Editing a nanobody against a bacterial thioredoxin family protein

The target is a bacterial thioredoxin family protein: MQQDQATPIVNNQNQAEPSKQAGEYLAFSEQAFNSSTNQRILFFHAPWCPQCRDLDKDISANTVPAGVTIFKTDFDSSQDLKKKYGVTQQTTVVLVDSNGNLVKKFVAYDSPTLKSVVTNLL

The starting binder is a nanobody, numbered sequentially along its chain: QVQLQESGGGLVQAGGSLRLSCAASGSTSNIEYMGWYRQAPGKQREFVAISYEGKGHYAGSVKGRFTISRDNAKNTVYLQMNSLEPEDTAVYYCNVYAGDREYWGQGTQVTVSA

In silico complex, binder last:
Amino acid sequence: MQQDQATPIVNNQNQAEPSKQAGEYLAFSEQAFNSSTNQRILFFHAPWCPQCRDLDKDISANTVPAGVTIFKTDFDSSQDLKKKYGVTQQTTVVLVDSNGNLVKKFVAYDSPTLKSVVTNLL
Amino acid sequence: QVQLQESGGGLVQAGGSLRLSCAASGSTSNIEYMGWYRQAPGKQREFVAISYEGKGHYAGSVKGRFTISRDNAKNTVYLQMNSLEPEDTAVYYCNVYAGDREYWGQGTQVTVSA
Repeated sequence: MQQDQATPIVNNQNQAEPSKQAGEYLAFSEQAFNSSTNQRILFFHAPWCPQCRDLDKDISANTVPAGVTIFKTDFDSSQDLKKKYGVTQQTTVVLVDSNGNLVKKFVAYDSPTLKSVVTNLL
Repeated sequence: QVQLQESGGGLVQAGGSLRLSCAASGSTSNIEYMGWYRQAPGKQREFVAISYEGKGHYAGSVKGRFTISRDNAKNTVYLQMNSLEPEDTAVYYCNVYAGDREYWGQGTQVTVSA
């Protein structure tokens, strides 16, 4: 059965041998982000934005693909990350490589579903 | 069902100020937020400022220079733009979310000359 520990932010290195970890939906923290071995997506979420709340609900109600971690990242307070990845709108999702460099960006505002995020970033 | 009337755009020299207004009329019960986005030629539309639950939220590029305010009795949102820079040149769009629907104004041009 799946060992998904989606709520805790600590990356558990006790796993025995899976070649691919469960999908996760976590609050952004530098510790969790930097220690993750999954493909990493940042979701820039603003609590005042209904479309952000819709995407948050849809991710929470569905299964994030194995090998992927989505980090719920606060749009209002994440100035350095927004600058680094060129994020100018809420409900933007960003895929990064293993070094944390931008791979692809998608503004999910008009289609705020996990399916659209997966289709457009992965 | 909501109509938006924008005003206050124009031409101003760098360092100057402008005040934008957007009045919402029609079915204006349940306005959740009111605010502003902008789009410069050849660029994506970008968030500028939103008034939500009595609090202003701002893009980093305008924080400290722009102030959003809202007169709930008139269903009108204002954007006070101070210390304008040429990079602020764009069409500014009023954006209102009310009754589970999103509304956009026609836009007003702001041009900041060097």

All the structures and binding outcomes described here come from computation, and none has been measured.

Round 1 makes two edits to the binder, E32D in CDR1 and Y52R in CDR2, and scores below the starting design, which remains the baseline, the best design so far. Before the edits, E32 forms a salt bridge with target R53, and Y52 rests against target W48. Afterward, the binder cannot be placed reliably. The shorter aspartate may struggle to reach R53, or arginine may be a poor substitute for the ring, but the effects cannot be separated.

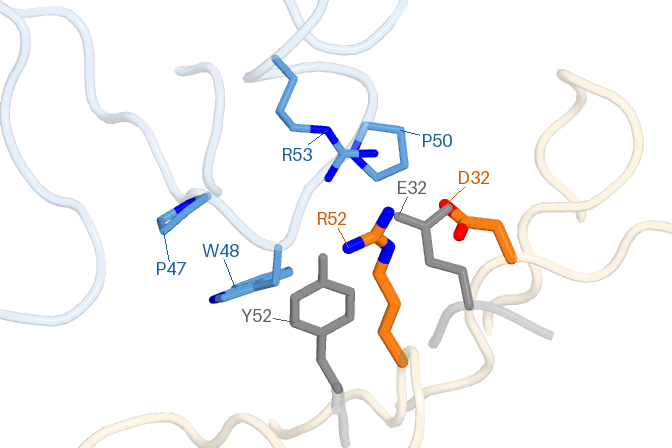
E32D and Y52R near target P47, W48, P50 and R53, with old side chains in gray, new ones in orange and target residues in blue. Only one of the repeated predictions is pictured each time, with dashes for its possible hydrogen bonds; the text counts only contacts that most of the models share.

Round 2 pairs Y33G in CDR1 with G99N in CDR3 and scores far above the baseline. Y33 lies against target P50, whereas glycine makes no lasting contact, and position 99 makes none before or after. Elsewhere, binder Y97 gains a hydrogen bond to target Y109. Removing a bulky ring may let the neighboring residues settle differently, although neither edit can be credited alone. Both are carried forward into the new baseline.

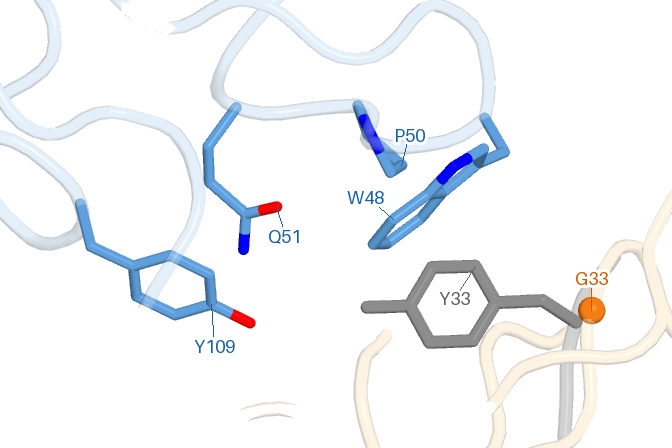
Y33G, shown with target W48, P50, Q51 and Y109.

Round 3 tries Y52W, which scores far below the baseline. Tyrosine packs against target W48, but with tryptophan no dependable binding position emerges. An aromatic ring is apparently not enough, and the larger double ring may not fit the available space.

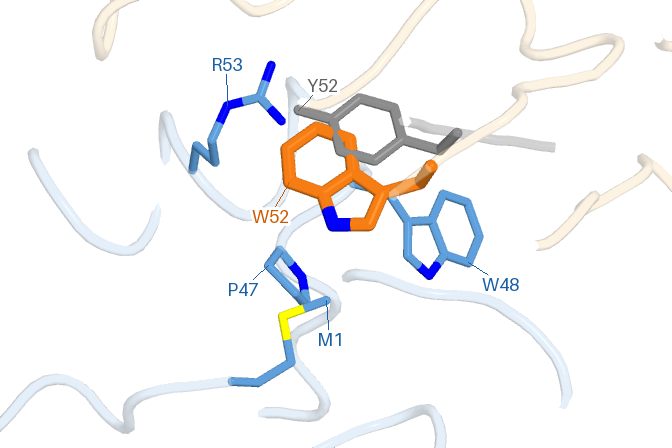
Y52W, shown with target M1, P47, W48 and R53.

In round 4, the CDR3 edits Y97H and E102Y together score far below the baseline. H97 still touches target P50 but lacks tyrosine's hydrogen bond to target Y109. E102 packs against and hydrogen bonds to that same Y109, whereas Y102 lies against target P50, Q51, D54 and P112, with hydrogen bonds to D54 and the P50 backbone.

The whole binder also shifts. Its Y37 trades a hydrogen bond to target Q90 for contacts with Q51 and Y109, its R45 trades a backbone hydrogen bond to target T88 for a salt bridge with D110, and its E46 leaves T88. The new contacts seem not to compensate for the disturbed framework.

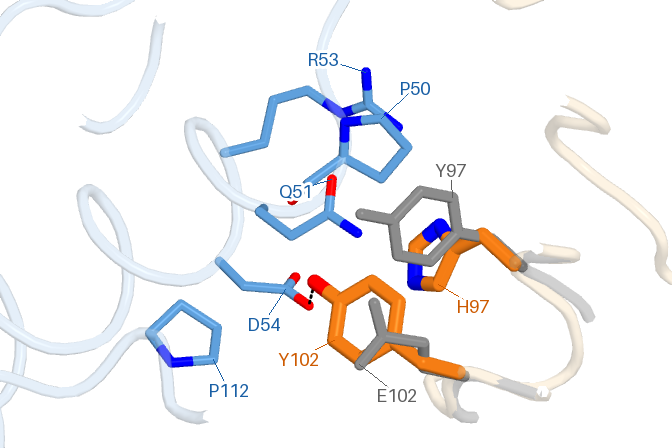
Y97H and E102Y with target P50, Q51, R53, D54 and P112, the old binder overlaid on the new pose.

Round 5, Y52S, scores far below the baseline. Serine retains a hydroxyl but lacks the ring that meets target W48, and the binder's placement becomes uncertain. This suggests that a hydroxyl on a short side chain cannot stand in for tyrosine's broad packing surface.

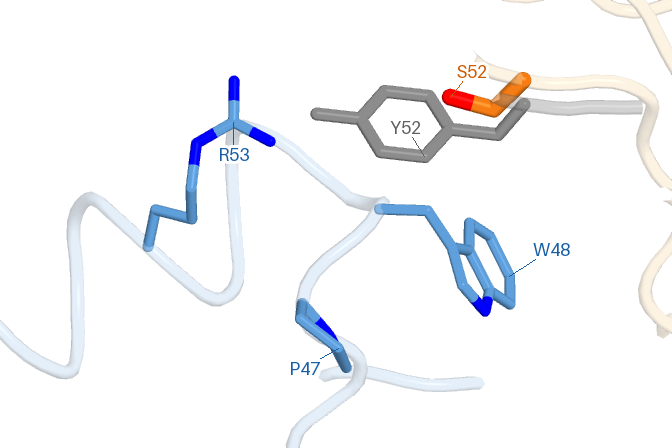
Y52S beside target P47, W48 and R53.

Round 6 introduces E102L and scores below the baseline. Leucine still packs against target Y109, but its side chain cannot form glutamate's hydrogen bond. The bonds from binder Y97 to Y109 and from the binder's G60 backbone to target Q79 also disappear. Hydrophobic contact alone seems to serve this site less well than packing combined with a polar partner.

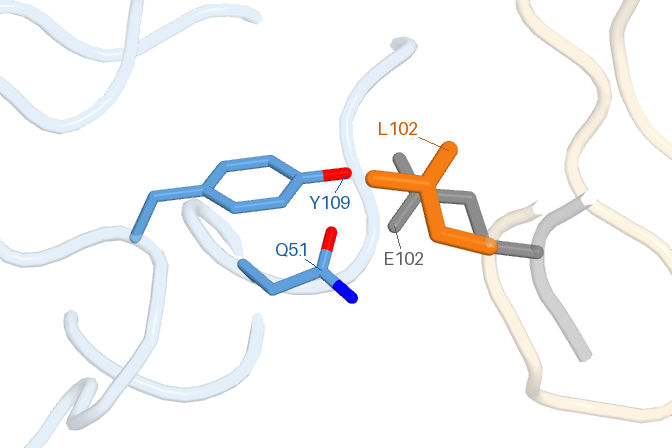
E102L beside target Q51 and Y109.

With Y58F in CDR2, round 7 scores about level with the baseline. Y58 only grazes target Q79, and phenylalanine has no persistent contact, so the hydroxyl probably contributes little. The edit is not kept.

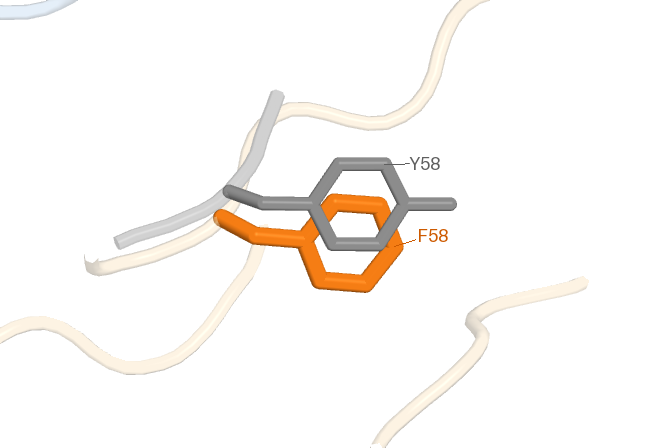
Y58F, with no target residue near enough to be drawn.

Round 8 combines I50L in CDR2 with Y97T, and the pair scores far below the baseline. I50 normally sits against target W48, while Y97 touches target P50 and hydrogen bonds to Y109. The variant yields no trustworthy complex, so its contacts cannot show which edit does the damage.

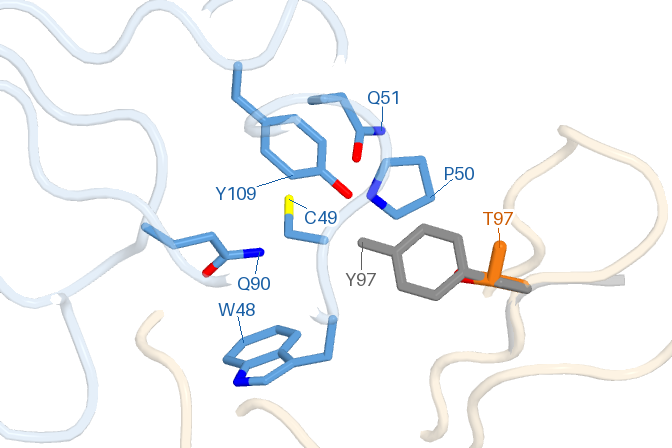
Y97T with target W48, C49, P50, Q51, Q90 and Y109, the variant overlaid on the earlier design's pose.

Y52G, in round 9, scores far below the baseline. Glycine removes the entire side chain that meets target W48, and the binder has no well-defined position. Lost packing is a likely cause, perhaps compounded by a more flexible CDR2.

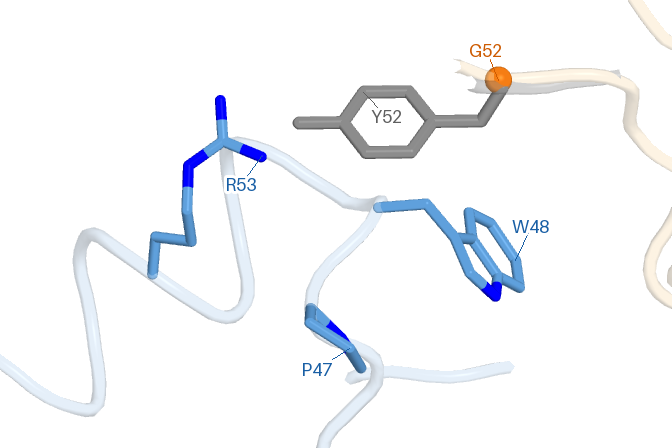
Y52G with target P47, W48 and R53, the variant overlaid on the earlier design's pose.

Round 10 makes Y97V and E102D and scores far below the baseline. Both positions lose hold of target Y109. Valine also leaves target P50 and merely brushes W48 and R53, while aspartate packs against P50 and forms a salt bridge with R53. The binder moves, losing the contacts of its R45 and E46 with target T88 and of its G60 with target Q79. As in round 4, a new salt bridge does not appear to repay the loss of framework contacts.

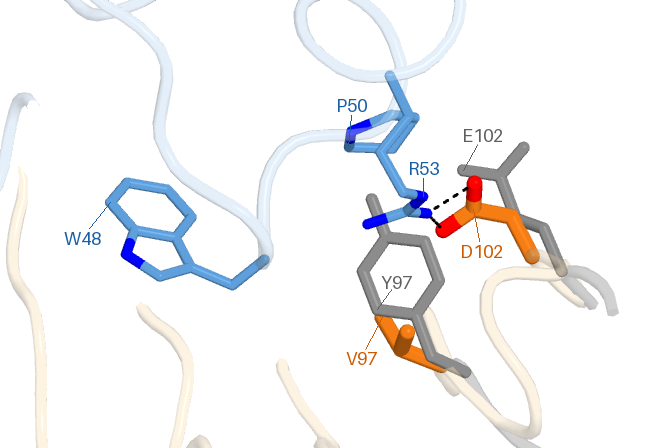
Y97V and E102D with target W48, P50 and R53, the old binder overlaid on the new pose.

Round 11 tests I50L alone, and it scores far below the baseline. Isoleucine packs against target W48, while the leucine variant cannot be placed with confidence. The two side chains are equal in size but branch at different carbons, which points to a need for a particular shape. This edit could account for the drop in round 8 by itself, leaving the effect of Y97T unknown.

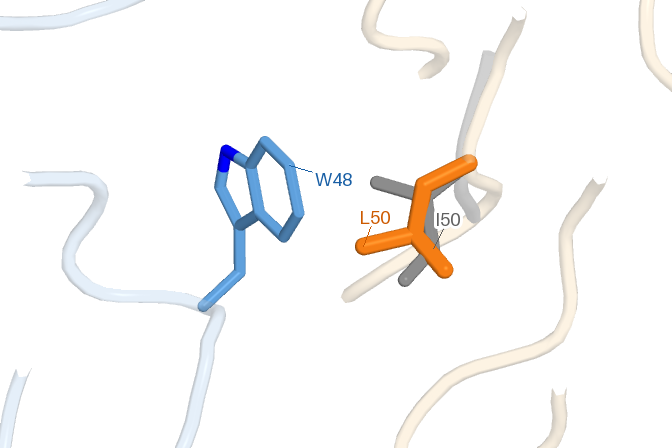
I50L beside target W48.

In round 12, I50F scores below the baseline. Phenylalanine preserves the packing against target W48, and binder E102 gains a hydrogen bond to target Q51. These contacts do not explain the decline, though a flat ring may fit less snugly than isoleucine.

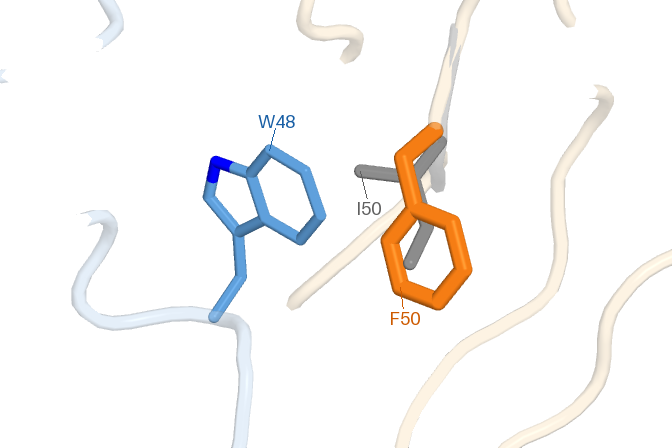
I50F beside target W48.

Round 13 joins I50T with Y52I and scores below the baseline. Both new side chains still meet target W48, but the backbone hydrogen bond from binder G60 to target Q79 is lost. Threonine branches at the same carbon as isoleucine, which may help preserve the arrangement, though the smaller pair probably covers W48 less well.

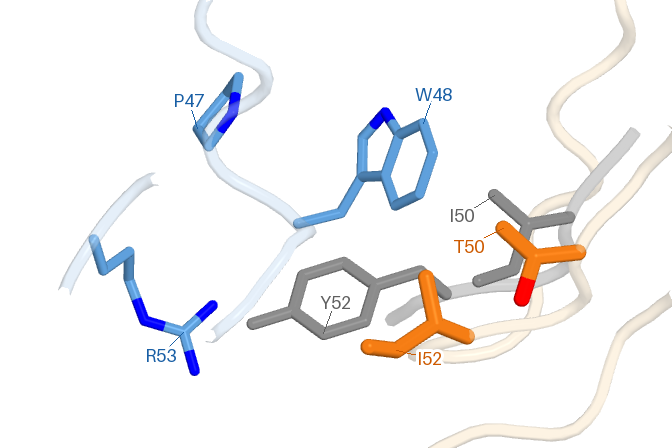
I50T and Y52I, shown with target P47, W48 and R53.

Round 14 brings I50S, which scores far below the baseline. A small polar residue replaces the hydrophobic one lying against target W48, and no reliable binding position remains. Serine presumably offers too little nonpolar surface for the tryptophan ring.

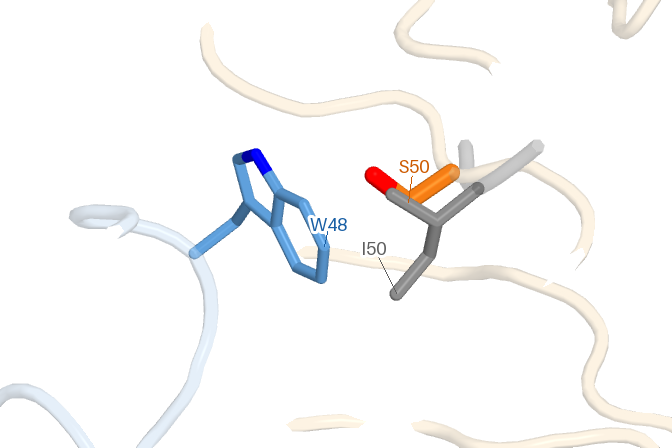
I50S beside target W48.

The edit in round 15 is Y52L, and it scores far below the baseline. With leucine replacing the tyrosine against target W48, the complex is poorly defined. Hydrophobic character alone seems insufficient, and the substitutions so far suggest that tyrosine's size and flat shape both matter.

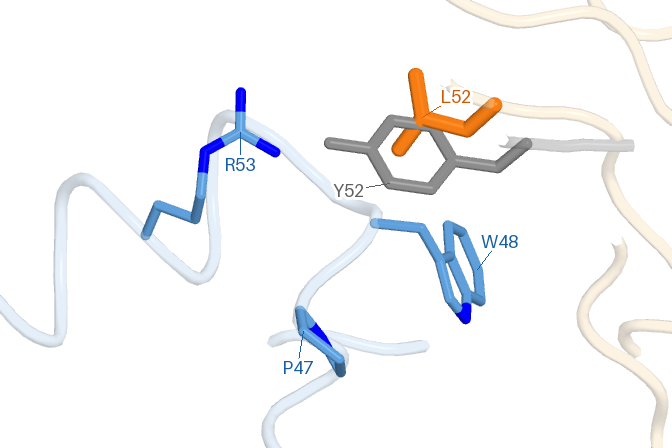
Y52L beside target P47, W48 and R53.

Round 16 couples Y52D with Y97H and scores far below the baseline. D52 still touches target W48. H97 gives up the bond to target Y109, packs against W48, C49 and P50, and hydrogen bonds to the W48 backbone. Binder E102 gains a bond to target Q51, but binder R45 and G60 lose their backbone hydrogen bonds to target T88 and Q79. A charge against the tryptophan may be costly, although this pair alone cannot establish that.

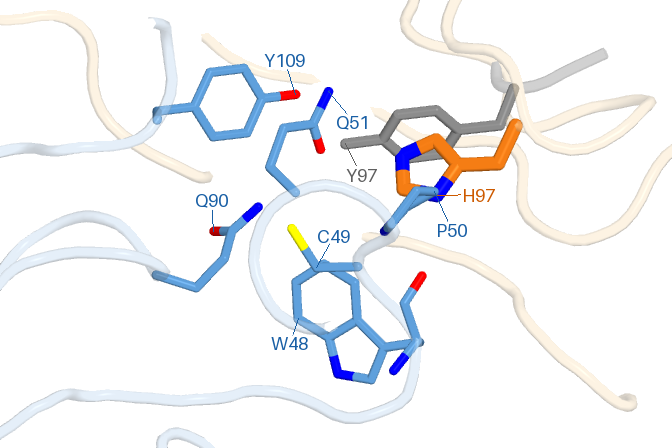
Y97H, shown with target W48, C49, P50, Q51, Q90 and Y109.

Round 17 makes E53G in the binder's CDR2 and scores far below the baseline. Neither residue has a stable contact with the target, so the interface offers no direct explanation. One possibility is that glycine loosens the loop that positions the neighboring Y52.

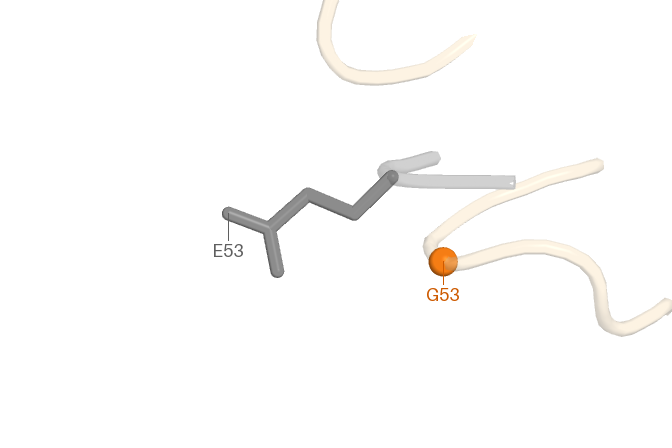
E53G, with no target residue near enough to be drawn.

Round 18 tests Y97H alone, and it scores above the baseline. Histidine keeps the packing against target P50 and loses the hydrogen bond to target Y109, so that bond appears dispensable. No new contact explains the gain, though a compact ring may sit more comfortably against the proline. The result suggests that the drops in rounds 4 and 16 come from E102Y and Y52D, either alone or in combination with histidine. Y97H joins the baseline.

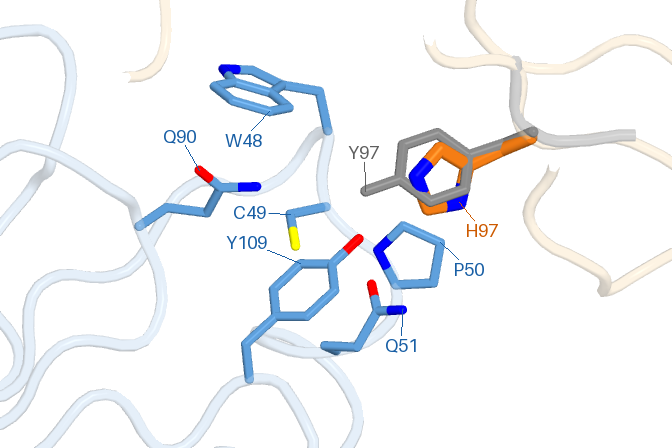
Y97H beside target W48, C49, P50, Q51, Q90 and Y109.

Round 19 applies H57R and Y58R in CDR2 and scores far below this new baseline. H57 packs against target W48 and D76 and hydrogen bonds to D76. R57 keeps the W48 contact and forms a salt bridge with D76, while R58 loses tyrosine's faint contact with target Q79. A flexible arginine may fit less well than histidine's ring despite the charge pairing, but either edit could be responsible, and neither is kept.

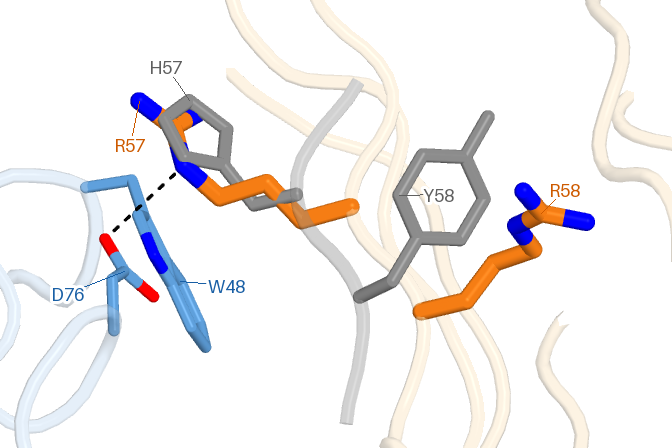
H57R and Y58R, shown with target W48 and D76.

The best design overall carries Y33G, Y97H and G99N. It scores far above the starting design, and its interface is predicted with moderate confidence.

Its sequence is: QVQLQESGGGLVQAGGSLRLSCAASGSTSNIEGMGWYRQAPGKQREFVAISYEGKGHYAGSVKGRFTISRDNAKNTVYLQMNSLEPEDTAVYYCNVHANDREYWGQGTQVTVSA

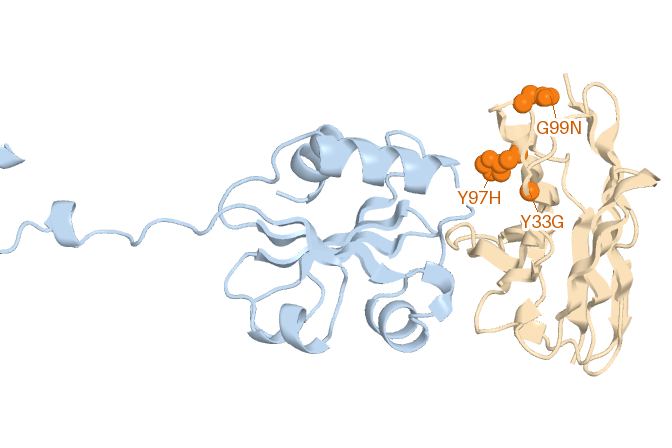
The final complex, with the target in pale blue, the binder in pale orange and side chains that differ from the start as orange spheres.

The predictions favor a binder that surrounds target W48 with F47, I50, Y52 and H57. They prefer isoleucine's branched hydrophobic shape at 50 and tyrosine's ring at 52, since every variant that changes either scores below its baseline. Histidine at 57 also supplies a hydrogen bond to target D76. Nearby, they favor a compact histidine ring at binder position 97 against target P50, and a glutamate at 102 that both packs against and hydrogen bonds to target Y109. Binder G33 and N99 are favored as a pair, although neither holds a steady contact.

The rest of the modelled interface includes a salt bridge from binder E32 to target R53 and a broad framework patch. Binder Y37 bonds to target Q90, R45 to target T88 and Q89, and the G60 backbone to target Q79. Binder E46 rests against T88, while F47 pairs its backbone with T88 and packs against target F75. These framework residues are never edited, so their importance is inferred from their contacts.

The predictions disfavor reshaping the side chains around target W48, placing glycine at binder position 53, and gaining new contacts at the cost of the framework's hold on target T88 and Q79.